Engineer: What surface does this antibody Fv cover on its target, an archaeal DUF2098 family protein?

Target: MKVGDYAKYKNTGTIGKILDIKVEDDVTWALLDTYNLYYDITALEEAEPGEYRVVADKEKGLEEQLEELEKMKQTLEEVEKAISRITPSGT

Starting design: VH: EVQLVESGGGLVQPGGSLRLSCAASGFTISDYFIHWVRQAPGKGLEWVAYINPSSGSTSYADSVKGRFTISADTSKNTAYLQMNSLRAEDTAVYYCARTLLKKSSLAFFAYWGQGTLVTVSS VL: DIQMTQSPSSLSASVGDRVTITCRASQSIRMFLAWYQQKPGKAPKLLIYSANNLLSGVPSRFSGSRSGTDFTLTISSLQPEDFATYYCQQDLSSPPTFGQGTKVEIK

Co-folded model of the target and the binder:
């Protein structure tokens, strides 16, 4: 995936165009235009331009953006729990 | 117009009690987590507690746990902070705050009341 | 608890200056960071949520960025109404915690 590609967030089905990509803390982040949020690229799948055009004209409210953000937080909490059960060492 | 109005602050001796009120208007309080955040004079912000009025779920900072109780009366659209066993370090302006998102623990505080001053002094 | 450390604790600047305030988290908080502005005698005002998202109605001269556990609030051209204290706050882990604040004063 690169800037200008279309992507879909697996957890919510949000489709957006990638505006920026950056690597921080060994994680690759992609900024999607839809909600102006950075997503872990491993949580994205490729989307077709036609899928993006279907959603591009829809108004995006603050509530929808924050629901997306809360879903991201919940996913991170689930991953942290899973890592703790698999690697319970106090490192 | 979303508004939060705190009341019930005042001067109290150590070991005393106060009940703060947070009257909400412009939204239904059961739709949002309501938080209390305090600020000692000339100091920074410290989170105190939240309630989810729809479920009654609550959480407290360690500094107040066992002494403070947050509650809500959805019929009055009002949240409360019962403060017991007050100490000098509880002296602060107490704000109630509402989150951006309905039914969410995301603690981005978009709306704040004006604050109410609690002074704990012998 | 996640500690949030702001720097500087205060700064003096002139109208028109570019101002940069930093906030460091004691551990990863991903993008779960907010910035608040507080003027004397007033409640805090939310400016930025999720590290880089500007709340509607906040002037576009405010921006936020992240590099690892370091977060930056930038005011591109300081205005008279921007003299205030600024707080960062994390929201990844309970309890939510605030930085100690950065006071921006007129030079």
């Amino acid at each position: 995936m690169k800037v200008g590609d279309y992507a879909k967030y697996k957890n919510t089905g949000t489709i957006g165009k990638i505006l920026d990509i950056k690597v921080e803390d060994d994680v690759t982040w992609a900024l999607l235009d839809t909600y102006n949020l950075y997503y872990d690229i491993t949580a994205l799948e490729e989307a077709e331009p036609g899928e993006y055009r279907v959603v591009a004209d829809k108004e995006k409210g603050l509530e929808e953006q924050l629901e997306e953000l809360e879903k991201m937080k919940q996913t991170l909490e689930e991953v942290e729990k899973a890592i703790s059960r698999i690697t319970p060492s106090g490192t | 117009e979303v508004q939060l109005v705190e009341s019930g602050g005042g001067l109290v001796q150590p070991g005393g009690s106060l009940r703060l009120s947070c009257a909400a208007s412009g939204f239904t309080i059961s739709d949002y987590f309501i938080h209390w955040v305090r600020q000692a004079p000339g100091k920074g912000l410290e989170w105190v507690a939240y309630i989810n009025p729809s479920s009654g779920s609550t959480s407290y900072a360690d500094s107040v746990k066992g002494r403070f109780t947050i509650s809500a009366d959805t019929s009055k659209n009002t949240a409360y902070l019962q403060m017991n066993s007050l100490r000098a370090e509880d002296t602060a302006v107490y704000y109630c705050a509402r989150t951006l998102l309905k039914k969410s623990s995301l603690a981005f505080f978009a709306y704040w009341g004006q604050g109410t001053l609690v002074t704990v002094s012998s | 608890d996640i500690q949030m450390t702001q720097s500087p604790s205060s700064l003096s600047a002139s109208v028109g200056d570019r101002v940069t305030i930093t906030c460091r988290a004691s551990q990863s908080i991903r993008m779960f960071l907010a910035w608040y502005q507080q003027k004397p005698g007033k409640a805090p005002k939310l400016l930025i949520y999720s590290a880089n998202n500007l709340l509607s109605g906040v002037p576009s001269r405010f921006s936020g960025s992240r590099s690892g556990t370091d977060f930056t609030l930038t005011i591109s051209s300081l205005q008279p109404e921007d003299f205030a204290t600024y707080y960062c706050q994390q929201d990844l882990s309970s309890p939510p915690t605030f930085g100690q604040g950065t006071k921006v004063e007129i030079k």

Analyst: Mostly a helical face, where L62, L66, L69 and L76 lie among charged residues such as E70 and K73, plus a strand-and-loop patch around E24, D25 and W29. All structures and binding changes here are computed predictions, unconfirmed by measurement. Binder residues carry HC or LC for heavy or light chain, numbered sequentially along each; unprefixed residues are the target's. Each step starts from the working design, the best so far.

Engineer: Rank HC S105N/LC L92R against the starting design: which binds more strongly?

Analyst: The starting design is predicted to be stronger. HC S105 in CDR-H3 only grazes E70 and K73, as LC L92 in CDR-L3 does K73 and E77. The variant has no reliable pose, and those faint contacts don't explain the loss.

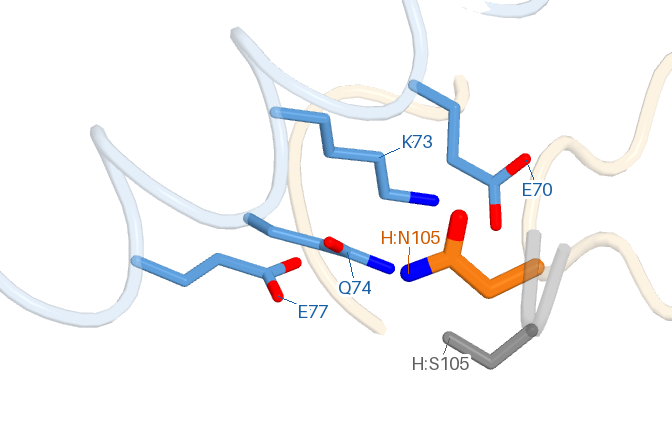
HC S105N near target E70, K73, Q74 and E77, with the old side chain gray, the new one orange and target residues blue. The close-ups each come from a single predicted structure, whose polar contacts are dashed; only those that persist from model to model count as bonds in the text.

Engineer: Is it true that LC Y49F/LC D91N would leave binding unaffected?

Analyst: No, predicted binding drops. Framework residue LC Y49 rests against L62, Q65 and L66 and hydrogen-bonds to Q65, while LC D91 in CDR-L3 forms a salt bridge with K73. Removing the hydroxyl and the negative charge may weaken both polar links, though their effects can't be separated.

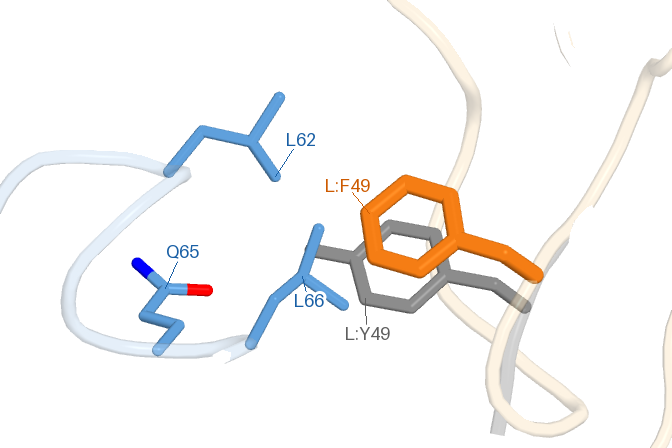
LC Y49F with target L62, Q65 and L66.

Engineer: How does LC F32W/LC S50R compare with the working design in affinity?

Analyst: It is predicted to fall short. LC F32 in CDR-L1 lies against L69, M72 and K73, and LC S50 in CDR-L2 also meets L69. Both replacements are larger, so crowding around that leucine is plausible, but the variant's placement is uncertain.

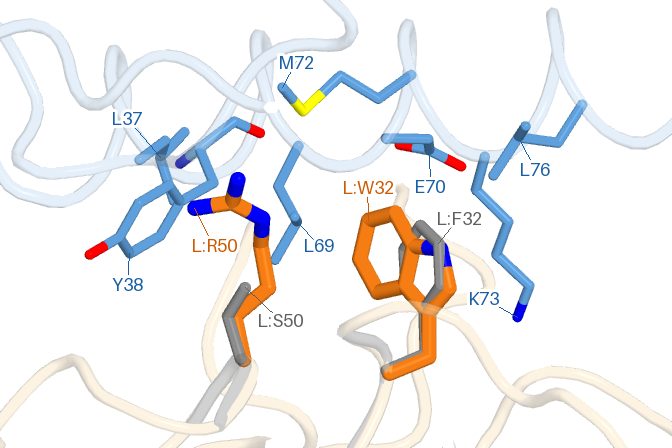
LC F32W/LC S50R laid onto the earlier design's pose, with target L37, Y38, L69, E70, M72, K73 and L76.

Engineer: Which binds more strongly, LC Y49N or the working design?

Analyst: The working design, by prediction. Asparagine can form hydrogen bonds, but it is probably too short to replace the tyrosine's link to Q65 or its cover over L62 and L66.

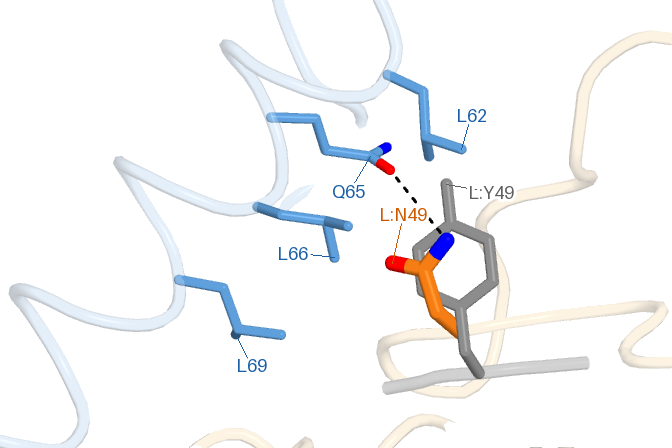
LC Y49N with target L62, Q65, L66 and L69.

Engineer: Would LC L92Y leave binding unaffected?

Analyst: No, binding is expected to drop. The leucine only brushes K73 and E77, so there is little contact to lose. With no dependable pose for the tyrosine, the cause stays open.

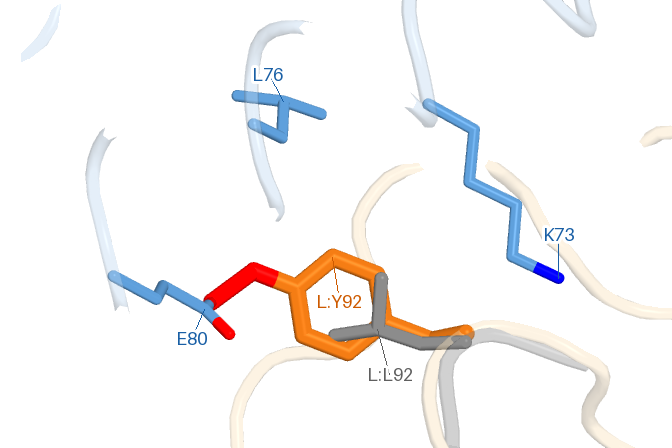
LC L92Y with target K73, L76 and E80.

Engineer: I would like to know how HC L101Y compares with the working design.

Analyst: Its computed affinity is lower. HC L101 in CDR-H3 nestles against E63, L66 and E67. Leucine suits the target leucine and the nonpolar stems of the glutamates, and a longer, rigid ring may not fit there.

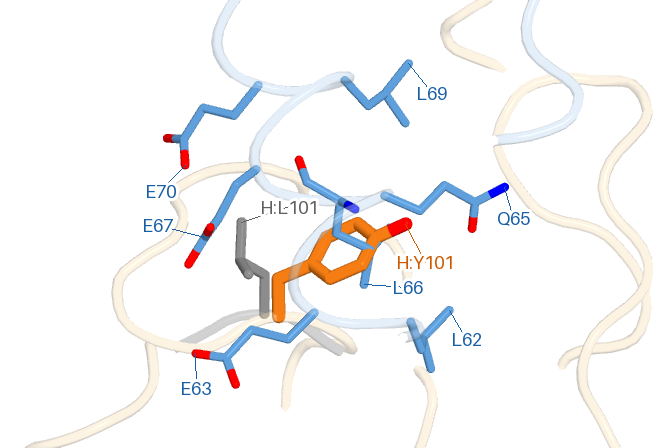
HC L101Y laid onto the earlier design's pose, with target L62, E63, Q65, L66, E67, L69 and E70.

Engineer: Rank LC R30Q against the working design.

Analyst: They look equivalent in the predictions, so the starting design stays. At this CDR-L1 position, glutamine lies against W29 and L76 just as arginine does, suggesting that the positive charge matters little. Elsewhere, framework residue LC R66 trades its salt bridge with D25 for a backbone hydrogen bond to K22.

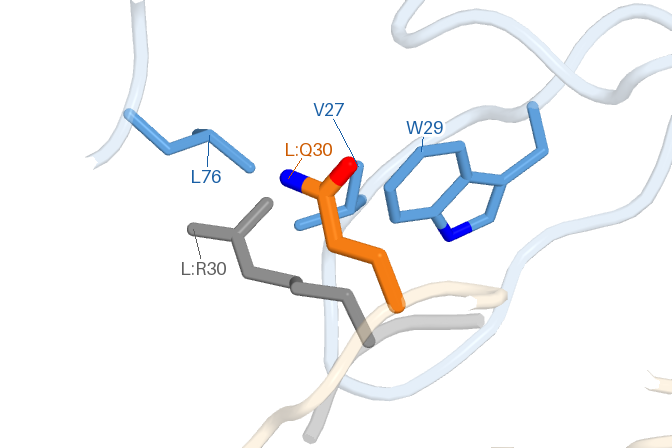
LC R30Q with target V27, W29 and L76.

Engineer: Is it true that LC M31F would make no difference to binding?

Analyst: No, predicted binding rises greatly, and this becomes the working design. The methionine in CDR-L1 only skims Y38 and L69, whereas phenylalanine settles against W29 and Y38. A ring meeting these aromatic strand residues likely buries more nonpolar surface.

The surroundings shift too. LC S28 gains a hydrogen bond to D25. LC R66 gains a backbone hydrogen bond to K22 and exchanges its salt bridge with E24 for packing, while LC F32 loses M72.

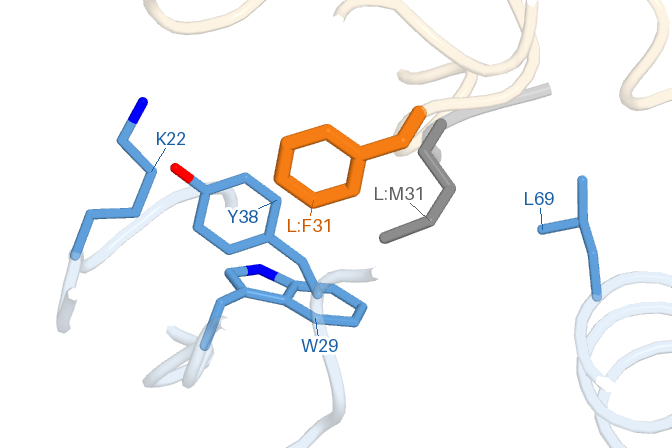
LC M31F with target K22, W29, Y38 and L69.

Engineer: With LC F31 in place, how does HC L106V compare in affinity?

Analyst: It is predicted to fall far short. HC L106 in CDR-H3 reaches L66, L69 and E70 in the middle of the helical face. Valine is also hydrophobic, but shorter and branched nearer the backbone, so reach and shape probably matter.

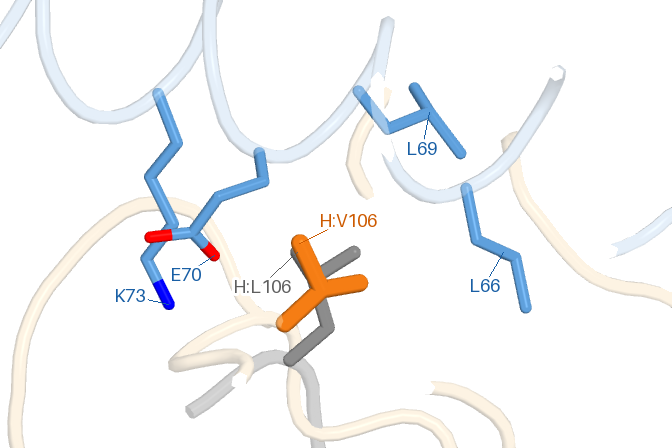
HC L106V with target L66, L69, E70 and K73.

Engineer: Which is stronger, LC Y49L/LC D91H or the working design?

Analyst: The working design, by a wide predicted margin. Leucine lacks the tyrosine's ring and its hydroxyl for Q65, and histidine offers K73 no negative charge. Either swap or both could be responsible.

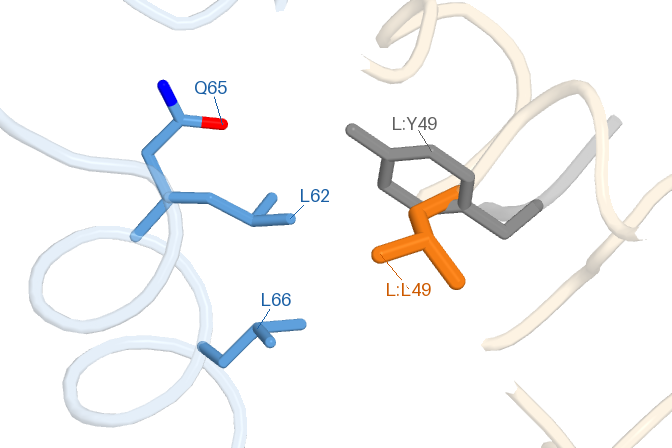
LC Y49L with target L62, Q65 and L66.

Engineer: Would HC L106R/LC D91V leave binding as it is?

Analyst: No, modelled binding drops steeply. Arginine puts a charge where leucine meets L66 and L69, and valine removes the acidic partner of K73. Both seem unfavorable, but without a trustworthy pose or separate swaps, the blame can't be divided.

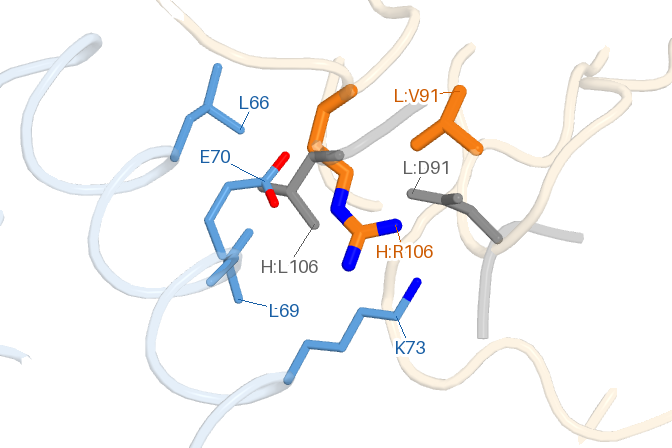
HC L106R/LC D91V with target L66, L69, E70 and K73.

Engineer: How does the affinity of LC F32E compare with the working design's?

Analyst: It is computed to be far lower. The phenylalanine lies against L69 and K73. Glutamate could in principle pair with that lysine, but the result suggests that nonpolar contact with the leucine and the lysine's stem is worth more.

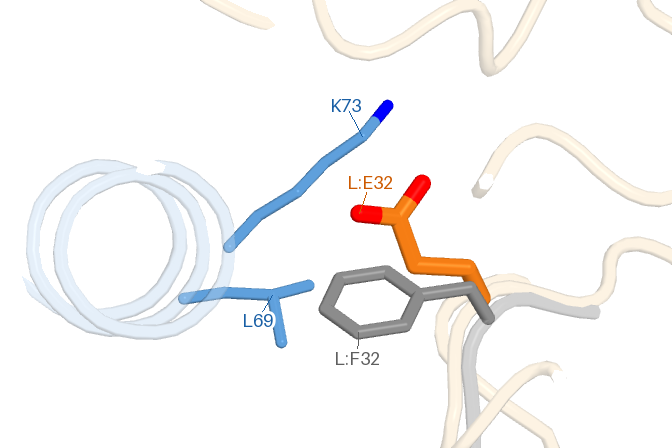
LC F32E laid onto the earlier design's pose, with target L69 and K73.

Engineer: Rank LC R30Y against the working design.

Analyst: The variant is predicted to be stronger, so the swap joins LC M31F in the working design. Tyrosine keeps the contacts with W29 and L76, adds D25 and E80, and hydrogen-bonds to E80. Its ring and hydroxyl seem well suited to spanning strand and helix. LC F32 also picks up L76, while HC L106 loses L69.

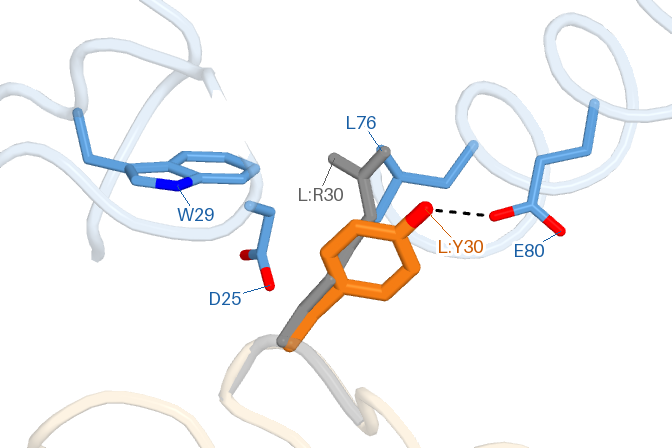
LC R30Y with target D25, W29, L76 and E80.

Engineer: Is it true that LC F31E would leave binding unaffected?

Analyst: No, binding is expected to fall sharply. LC F31 now sits against K22, W29 and Y38. Glutamate would replace the ring with a charge that is costly to bury beside aromatic residues, and K22 apparently can't compensate.

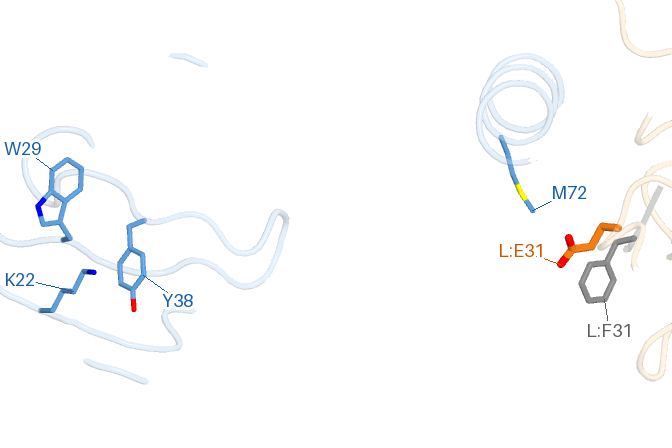
LC F31E with target K22, W29, Y38 and M72.

Engineer: How does HC S54A compare with the working design?

Analyst: It matches closely in predicted affinity and isn't carried forward. Neither serine nor alanine at this CDR-H2 position keeps a stable contact with the target. Elsewhere, HC S105 loses a backbone hydrogen bond to E70 and HC L106 loses L66, at no evident cost.

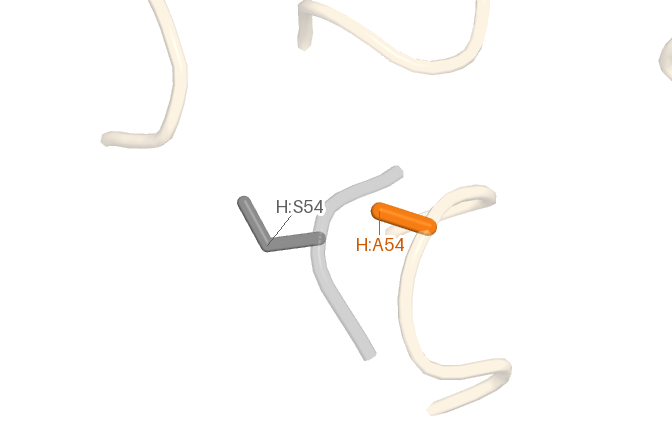
HC S54A, with no target residue close enough to draw.

Engineer: Which binds more strongly, LC Y30H or the working design?

Analyst: The predictions favor the working design. Histidine retains W29 and L76 but gives up D25 and E80, including the hydrogen bond, probably because it is shorter. The HC S105 bond to E70 and the HC L106 contact with L66 also go, as they do in the previous, neutral step.

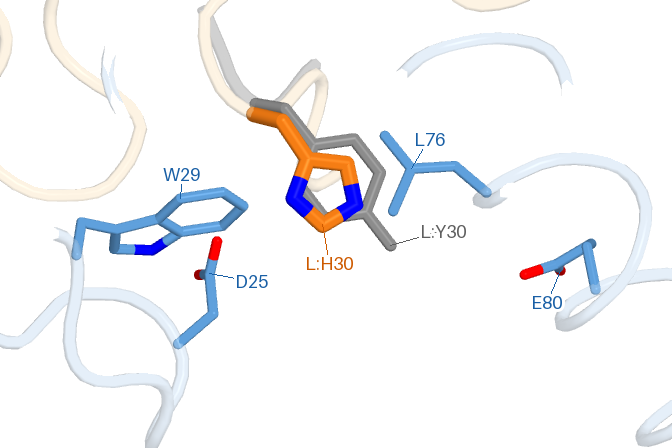
LC Y30H with target D25, W29, L76 and E80.

Engineer: Would LC L55F/LC L92W leave binding unchanged?

Analyst: No, predicted binding rises, and both swaps enter the working design. Where leucine hardly reaches K73 and E77, LC W92 lies along K73, L76, E77 and E80. LC position 55, in CDR-L2, has no lasting target contact before or after. The broad tryptophan ring is therefore the likelier contributor, but no variant isolates it. The same HC S105 and HC L106 contacts disappear here too.

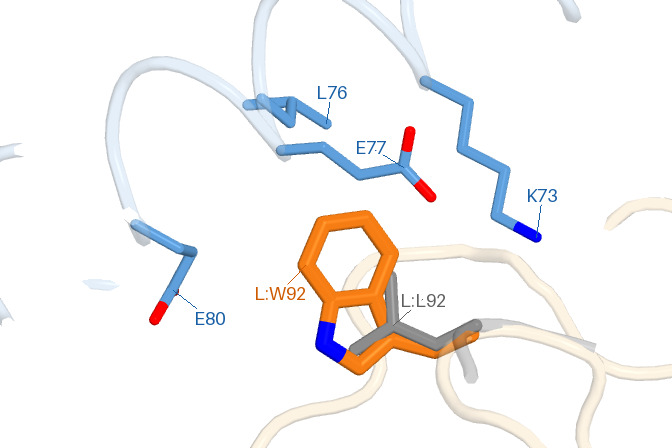
LC L92W with target K73, L76, E77 and E80.

Engineer: I would like to know how LC Y30D compares with this working design.

Analyst: It falls far short in the predictions. Aspartate lacks the ring that covers W29 and L76, and would bring a negative charge near D25 and E80. Lost packing and repulsion are both plausible, though its pose is unresolved.

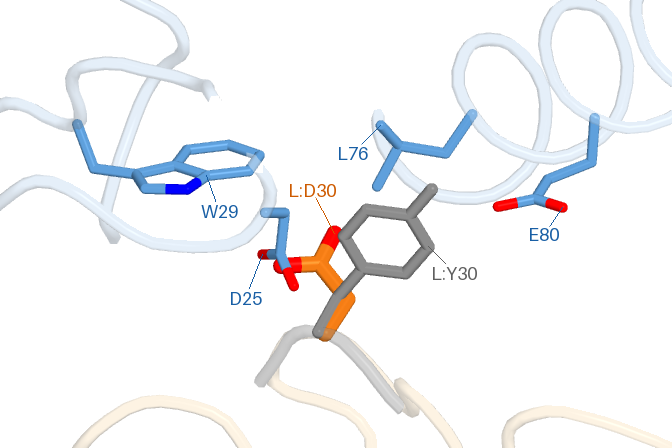
LC Y30D laid onto the earlier design's pose, with target D25, W29, L76 and E80.

Engineer: Which design is best overall?

Analyst: The one carrying LC R30Y/LC M31F/LC L55F/LC L92W. It is predicted to bind far better than the start, with a confidently modelled interface.

Final design: VH: EVQLVESGGGLVQPGGSLRLSCAASGFTISDYFIHWVRQAPGKGLEWVAYINPSSGSTSYADSVKGRFTISADTSKNTAYLQMNSLRAEDTAVYYCARTLLKKSSLAFFAYWGQGTLVTVSS VL: DIQMTQSPSSLSASVGDRVTITCRASQSIYFFLAWYQQKPGKAPKLLIYSANNLFSGVPSRFSGSRSGTDFTLTISSLQPEDFATYYCQQDWSSPPTFGQGTKVEIK

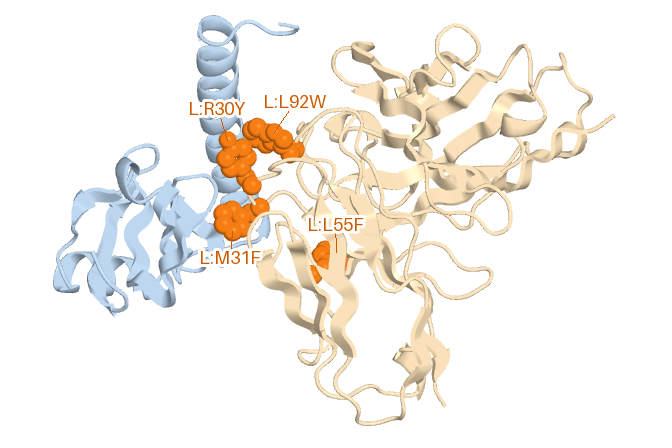
The whole final complex, with the target pale blue, the binder pale orange and side chains that differ from the start as orange spheres.

Engineer: What does this target want from a binder?

Analyst: The predictions favor aromatic side chains in CDR-L1: LC F31 against W29 and Y38, LC Y30 spanning W29 and L76 with a hydrogen bond to E80, and LC F32 over L69 and K73. LC W92 along the helix is favored together with LC F55, although tyrosine at LC 92 loses ground, so not every ring will do.

Along the rest of the helical face, they favor keeping the leucines HC L101 and HC L106, and the ring and hydroxyl of LC Y49 beside L62, Q65 and L66. The acid LC D91 opposite K73 also looks worth keeping, though it only ever changes alongside another swap.

They disfavor acids at LC 30, 31 and 32, shorter side chains at LC 49 or HC 106, tyrosine at HC 101, and enlarging LC 32 and LC 50 together. Even beside this target's charged residues, well-fitted nonpolar contact appears to count for more than a new charge.